A tryptophan on one of the target's helices, with a leucine and an aspartate a turn away, was the landmark of this binding site. The target was a post-transcriptional regulator from Bacillota, and the binder was a nanobody. All structures and effects on binding described here were computed by a predictive model, and none was measured in a laboratory.

Target sequence: MTKEEIWEMTLPRYLRNDIEAYVKGVEENSSLLDCLWGEVYGSINSALYSYVISDEQARFLRKKYLGINLEDDEHVD

Starting nanobody: QLQLVESGGGLVQAGGSMRLSCAASRNVNKNFVGWHRQAPGKQRELVAKIIAVFPNYADSVKGRFTISRDNTKNTVYLQMNSLKVEDTAVYYCAARRPMREKEYWGQGTQVTVSS

Predicted structure:
């Protein structure tokens, strides 16, 4: 396991549950993917703004699970 | 507007392999990106999708097809192995932002698998 995967096991249960539901939803091609995606986004924000995770950790989770803030050649096109 | 261009289709013998490319006009890392196919007289069906780094596959292609992306080239790939005649179809790339209804489609690329 990577350092990041070990750290992820220490996340608040609420956030871990939302991530697990989202990943399962992707695996099953769930009709609720938009909702599951949004729940992860919201739970990352909740953890960030209650100081449970750092800005850097929030950016990591957003990139890994949601594809957000990959740097950022996206604005070149 | 996001533009998608498929390439890599053609004629291949059963049991063969082929790789499709979906080149996007800008970054699609935040998008749900998928490959769909439509055989003559049939409804279009999802073949594979990739969300961030997480793939999903239709049962009919599991173990034979692999979806991947190259974030530096704004390109999503579909590697198709152990091709069967029933894989013959026009293959389309599609992308949609989560929580948005607008879906962008490429023009399609023909894959023909001969016996």
């Amino acid at each position: 396991m990577t350092k990041e995967e070990i750290w992820e096991m220490t996340l608040p249960r609420y956030l871990r549950n939302d991530i697990e539901a989202y990943v399962k939803g992707v695996e099953e091609n769930s009709s609720l993917l938009d909702c599951l995606w949004g729940e992860v986004y919201g739970s990352i924000n909740s953890a960030l703004y209650s100081y449970v995770i750092s800005d850097e950790q929030a950016r990591f989770l957003r990139k890994k699970y949601l594809g957000i803030n990959l740097e950022d050649d996206e604005h070149v096109d | 507007q996001l533009q998608l261009v498929e390439s890599g289709g053609g004629l291949v013998q059963a049991g063969g392999s082929m790789r499709l490319s979906c080149a996007a006009s800008r970054n699609v890392n935040k998008n749900f990106v998928g490959w769909h196919r439509q055989a003559p007289g049939k409804q279009r069906e999802l073949v594979a999708k990739i969300i961030a780094v997480f793939p999903n596959y239709a049962d009919s292609v599991k173990g034979r097809f692999t979806i991947s992306r190259d974030n530096t080239k704004n390109t999503v790939y579909l590697q198709m192995n152990s091709l069967k005649v029933e894989d013959t179809a026009v293959y389309y790339c599609a992308a949609r932002r989560p929580m948005r209804e607008k879906e962008y489609w490429g023009q399609g690329t023909q894959v023909t698998v001969s016996s």

Numbering ran sequentially along each chain, with no antibody scheme. The nanobody's CDR3 loop met that tryptophan, Trp37, and the nearby Asp34. CDR2 lay against target Val23, Val26 and Tyr65, while CDR1 reached Leu33, Trp37 and Ile68. Each variant was made from the incumbent, the best design so far, and compared with it.

The first variant changed binder Arg26 to His, Phe54 to Gln and Pro98 to Lys. Arg26 had grazed target Asp77, Phe54 had rested against Val23, Val26 and Tyr65, and Pro98 against Trp37. The set was predicted to impair binding and was dropped. No reliable complex emerged, perhaps because polar side chains had replaced two nonpolar contacts.

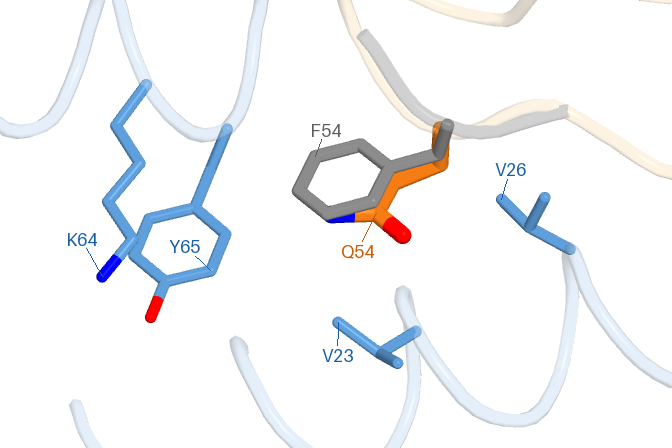
Phe54 to Gln near target Val23, Val26 and Tyr65, with the old side chain gray, the new one orange and target residues blue. Each close-up shows one of several predicted models, with close polar atoms joined by dashes; the text follows the consensus of the predictions, so the two can differ.

Next came binder Asn27 to His in CDR1, with Ile51 to Leu and Ala52 to Leu in CDR2. Asn27 had no consistent partner, Ile51 touched target Val26, and Ala52 skimmed the stretch from Lys63 to Gly67. These mutations were expected to hurt, and the incumbent stayed. The binding mode was uncertain, though a leucine at 52 may have crowded the target.

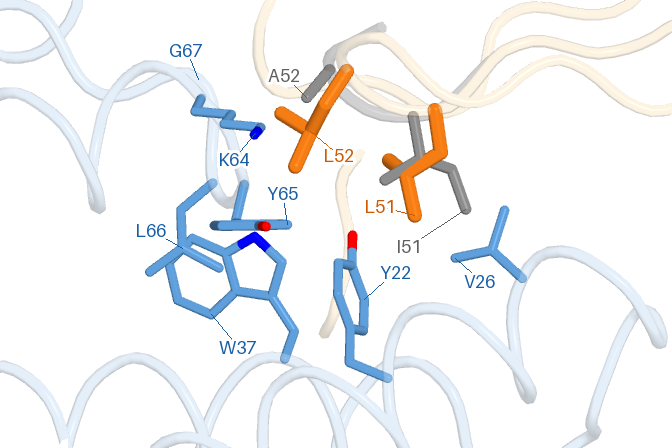
Ala52 to Leu and Ile51 to Leu beside target Val26, Tyr65 and Leu66.

Binder Ile51 to Phe, Val53 to Leu and Pro98 to Phe enlarged residues that had met target Val26, Lys64 (faintly) and Trp37, respectively. The variant was predicted to bind more weakly and was set aside. It could not be placed with confidence, so excess bulk was only a possible cause.

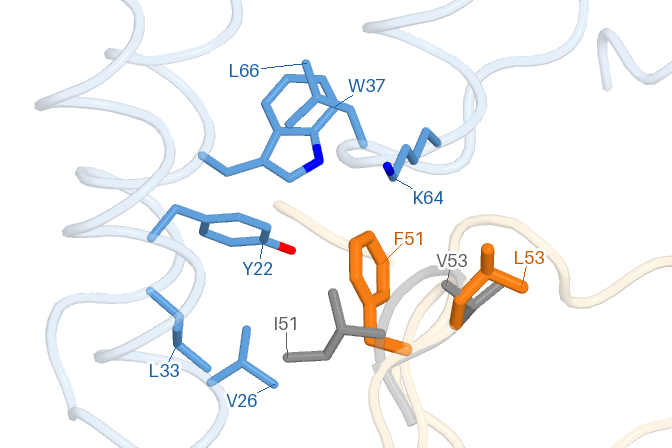
Ile51 to Phe and Val53 to Leu with target Val26, Trp37 and Lys64.

Another variant paired binder Asn29 to Met with Pro98 to Ser. The asparagine had brushed target Leu66 and Gly67, and the proline had lain on Trp37. The pair was predicted to weaken binding and was not kept. No dependable structure resulted. Proline both stiffens a loop and stacks well on aromatic rings, and serine may have given up those advantages.

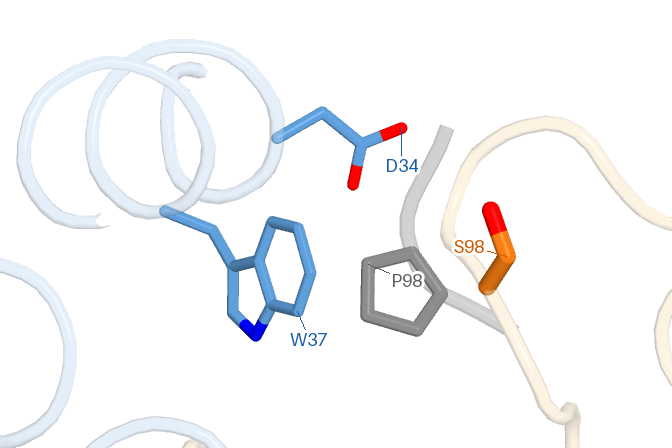
Pro98 to Ser, laid onto the earlier design's pose, with target Asp34 and Trp37.

In CDR2, Val53 to Thr came with Phe54 to Leu. The valine had scarcely reached target Lys64, while the phenylalanine had covered Val23, Val26 and Tyr65. This variant was predicted to bind much more tightly and became the incumbent. Thr53 settled against Lys64, forming a backbone-to-backbone hydrogen bond and another hydrogen bond to that residue's main chain. Leu54 kept the old partners and added Tyr22, although binder Phe32 lost Trp37. Threonine resembles valine in shape but offers a hydroxyl, and the smaller leucine may have let the loop seat more closely. Their contributions could not be separated.

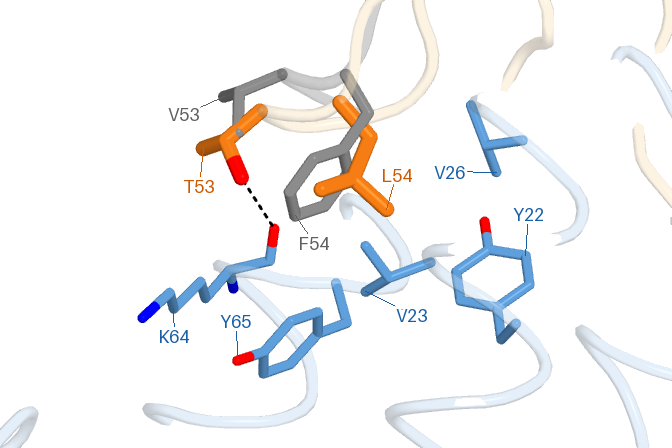
Phe54 to Leu and Val53 to Thr among target Tyr22, Val23, Val26, Lys64 and Tyr65.

Binder Ile51 to Phe, Ala52 to Tyr and Arg97 to Asn followed. Ile51 lay on target Val26, Ala52 now nestled against Tyr65 and Leu66, and Arg97 only grazed His75. The combination was expected to hurt badly and was discarded. It gave no trustworthy complex, possibly because two new aromatic rings could not fit where CDR2 met the target.

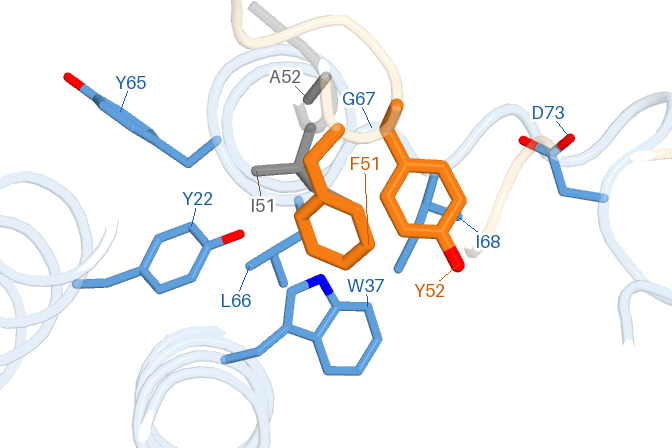
Ala52 to Tyr and Ile51 to Phe near target Tyr22, Trp37, Tyr65 and Leu66.

A CDR1 variant carried Asn27 to Asp, Lys30 to Arg and Phe32 to Arg. In the incumbent, Asn27 hydrogen-bonded to target Asp72, Lys30 touched Ile68 and formed a salt bridge with Asp73, and Phe32 leaned on Leu33. Binding was predicted to weaken greatly, so the incumbent held. No clear arrangement was found. An aspartate facing Asp72 could have been repelled, and an arginine may have suited the nonpolar Leu33 poorly.

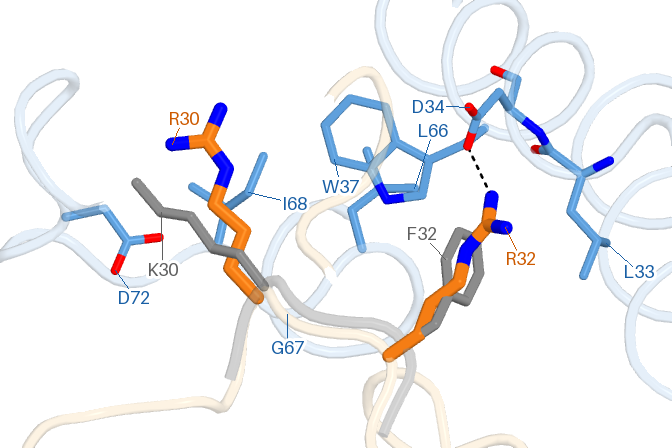
Lys30 to Arg and Phe32 to Arg with target Leu33, Trp37, Ile68 and Asp72.

Binder Phe32 to Leu and Pro98 to Gly altered the residues resting on target Leu33 and Trp37. They were predicted to impair binding severely and were dropped. The model could not settle on a complex. Smaller side chains plausibly left this helix less covered, and glycine may have loosened CDR3.

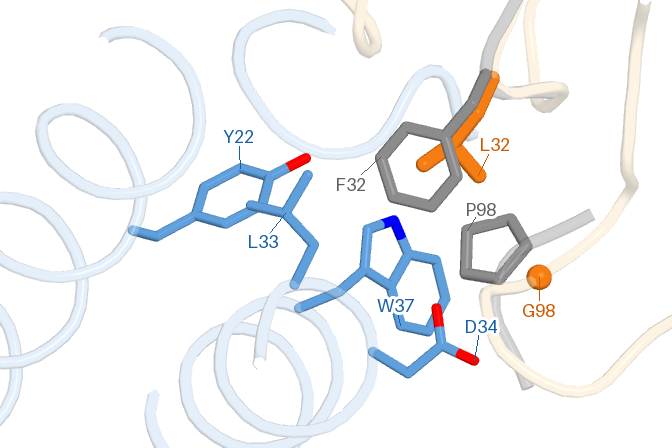
Phe32 to Leu and Pro98 to Gly, laid onto the earlier design's pose, with target Leu33 and Trp37.

Then binder Asn56 to Ala was combined with Met99 to Phe. Asn56 had hydrogen-bonded to the backbone of target Val26 and Glu27 and touched target Asn29. Met99 had lain against Asp34, bonding to it through its own backbone. The pair was predicted to improve binding and was carried forward. Ala56 contacted Val26 and Glu27 without the hydrogen bonds, Phe99 kept the hold on Asp34 and added Gly38, and binder Phe32 regained Trp37. A glycine leaves an open patch on a helix, which the ring may have covered, although either mutation could have supplied the gain.

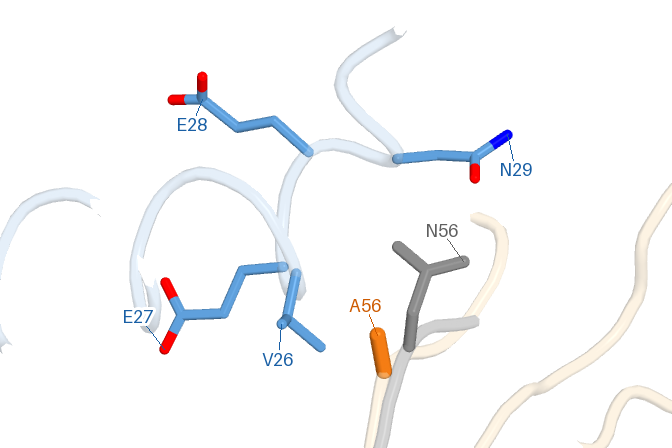
Asn56 to Ala beside target Val26, Glu27 and Asn29.

Binder Ile51 to Tyr and Phe99 to Glu replaced one residue touching target Val26 and another touching Asp34 and Gly38. This variant was predicted to bind far more weakly and was rejected. Its placement was unreliable, but a glutamate beside Asp34 would invite repulsion, and tyrosine may have been too large for position 51.

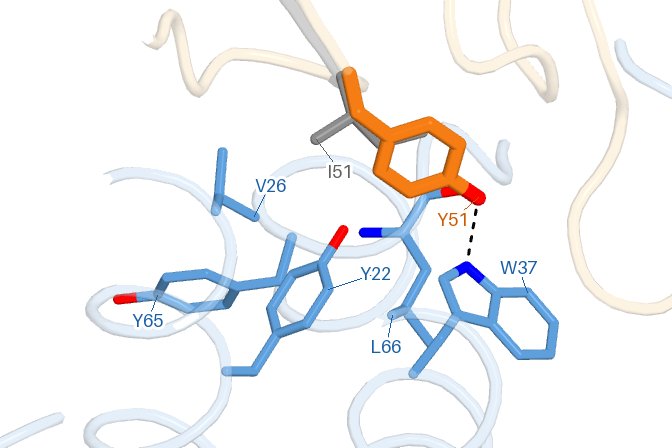
Ile51 to Tyr among target Tyr22, Val26, Trp37 and Tyr65.

Back in CDR2, Lys49 to Val accompanied Thr53 to Trp. Lys49 had touched target Val26 and hydrogen-bonded to target Asn29, while Thr53 had gripped the Lys64 backbone. The mutations were expected to hurt greatly, and the incumbent remained. Val49 hardly reached Val26, Trp53 merely brushed Lys63 and Lys64, and binder Ala52 lost Leu66. Losing hydrogen bonds at two points on the loop was the likely cost.

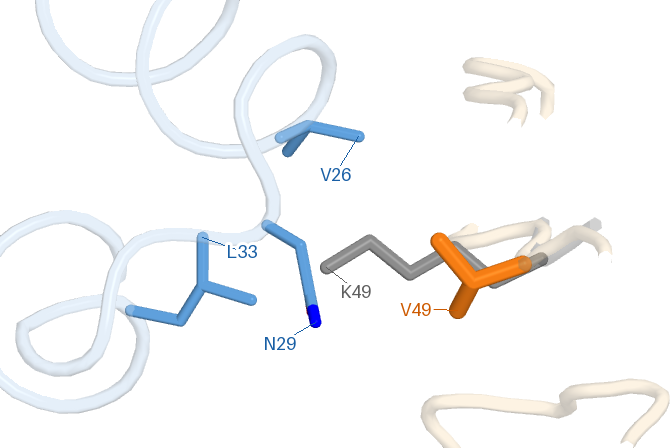
Lys49 to Val with target Val26, Asn29 and Leu33.

Binder Thr53 to Val and Leu54 to Phe restored the starting residues at the contacts with target Lys64 and with Tyr22, Val23, Val26 and Tyr65. The reversal was predicted to weaken binding sharply and was not adopted. The hydrogen bonds to Lys64 and the contact with Tyr22 disappeared, supporting the value of the threonine and leucine pair in a second background.

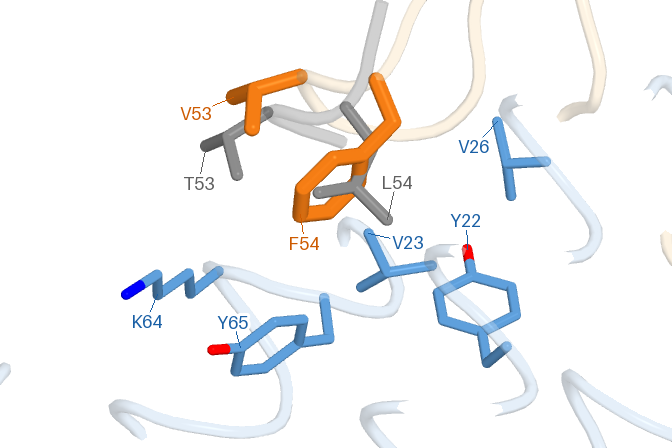
Leu54 to Phe and Thr53 to Val near target Tyr22, Val26, Lys64 and Tyr65.

The next variant took binder Asn29 to His, Pro98 to Ile and Phe99 to His. The asparagine had touched target Gly67 and hydrogen-bonded to Asp72, Pro98 had met Trp37, and Phe99 had covered Asp34 and Gly38. Predicted binding was essentially unchanged, and the incumbent stayed. His29 lay against Asp72, both Ile98 and His99 contacted Asp34 and Trp37, and His99 added a hydrogen bond to the Asp34 backbone. These gains may have been offset as binder Lys30 lost Ile68 and Phe32 lost Trp37.

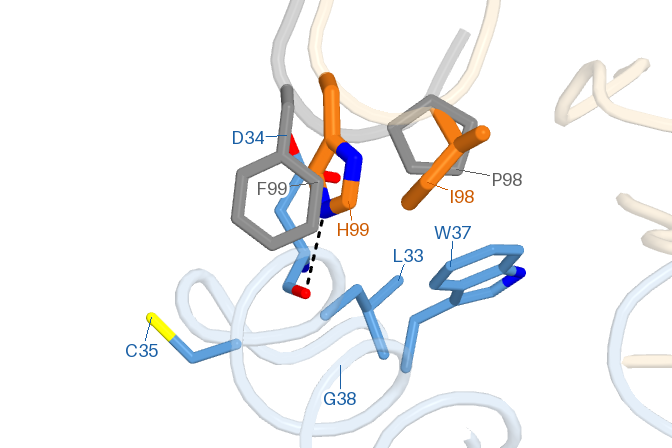
Phe99 to His and Pro98 to Ile beside target Asp34, Trp37 and Gly38.

Binder Asn29 to Thr, Thr53 to Gln and Leu54 to Trp changed the partners of target Gly67 and Asp72, of Lys64, and of the patch around Tyr22, respectively. Together they were predicted to impair binding heavily and were abandoned. Thr29 hydrogen-bonded to Gly67 and Asn69, and Trp54 to the Lys64 backbone. However, Gln53 nearly let go of Lys64, Trp54 missed Tyr22, and binder Phe32 and Ala52 lost Trp37 and Leu66. New hydrogen bonds apparently could not make up for a poorer CDR2 fit.

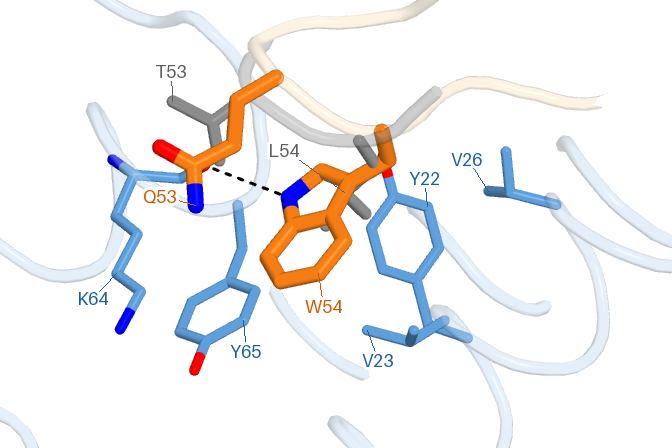
Leu54 to Trp and Thr53 to Gln with target Tyr22, Val23, Lys64 and Tyr65.

Binder Lys30 to Arg was then paired with Phe99 to Leu. The lysine had engaged target Ile68 and Asp73, and the phenylalanine Asp34 and Gly38. Binding was expected to stay about level, leaving the incumbent in place. Arg30 kept Ile68 and moved its salt bridge to Glu74. Leu99 kept the backbone bond to Asp34 and touched Trp37, which binder Phe32 lost. A backbone bond needs no particular side chain, which may explain some of the tolerance at 99.

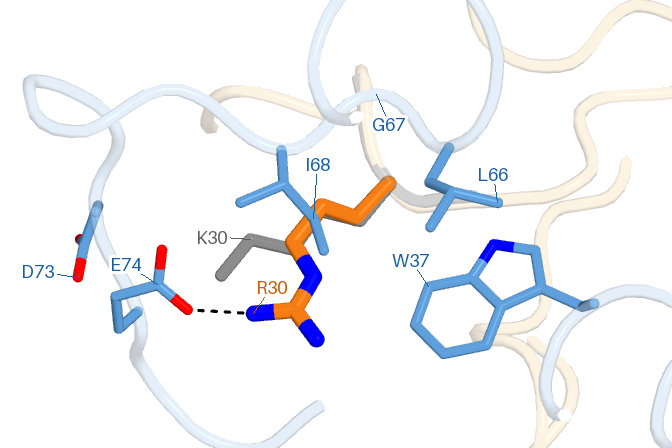
Lys30 to Arg near target Ile68, Asp73 and Glu74.

Another variant combined binder Lys30 to Met, Pro55 to Thr and Ala56 to Gly. Lys30 had touched target Ile68 and paired with Asp73, Pro55 had no stable partner, and Ala56 had rested on Val26 and Glu27. The set was predicted to strengthen binding and became the incumbent. Met30 gave up the salt bridge but lay against Trp37, Gly67 and Ile68, while Thr55 and Gly56 only skimmed Val26 and Glu27. Binder Lys49 gained Leu33, and Phe32 lost Trp37. Methionine's flexible, nonpolar chain may have suited the surface beside the tryptophan, though a change in CDR2 flexibility could also have contributed.

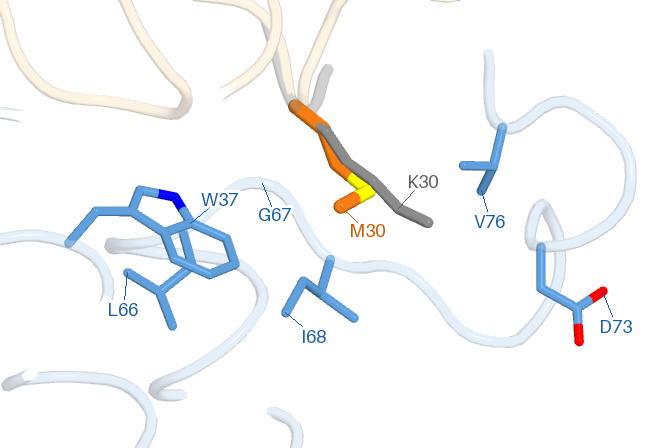
Lys30 to Met among target Trp37, Gly67, Ile68 and Asp73.

That variant was the best overall, with a confidently modelled interface, and was predicted to bind much more tightly than the start. It carried Lys30 to Met, Val53 to Thr, Phe54 to Leu, Pro55 to Thr, Asn56 to Gly and Met99 to Phe.

Final nanobody: QLQLVESGGGLVQAGGSMRLSCAASRNVNMNFVGWHRQAPGKQRELVAKIIATLTGYADSVKGRFTISRDNTKNTVYLQMNSLKVEDTAVYYCAARRPFREKEYWGQGTQVTVSS

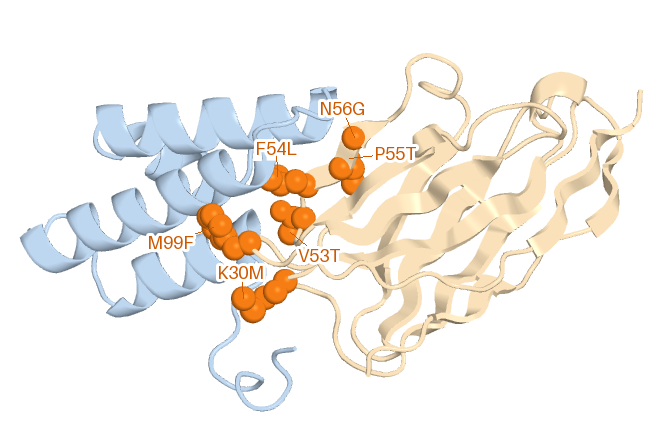
The final complex, with the target pale blue, the binder pale orange and side chains that differ from the start as orange spheres.

Above all, the predictions favored a closely fitted CDR2, with binder Thr53 bonding to the target's Lys64 backbone and Leu54 covering Tyr22, Val23, Val26 and Tyr65. Binder Lys49, Ile51 and Ala52 supported that fit, while position 56 could be small. Along the target's tryptophan helix, they favored binder Phe32 on Leu33, Arg96 paired with Asp34 (never varied), and proline or isoleucine at 98 against Trp37. Position 99 accepted phenylalanine, leucine or histidine with its backbone bond intact, and methionine at 30 could replace a salt bridge with nonpolar contact. The choices to avoid, all inferred from combined mutations, were aromatic or larger residues at 51 to 53, aromatic or polar residues at 54, glycine, serine, lysine or phenylalanine at 98, loss of the ring at 32, and acidic side chains facing target Asp34 or Asp72.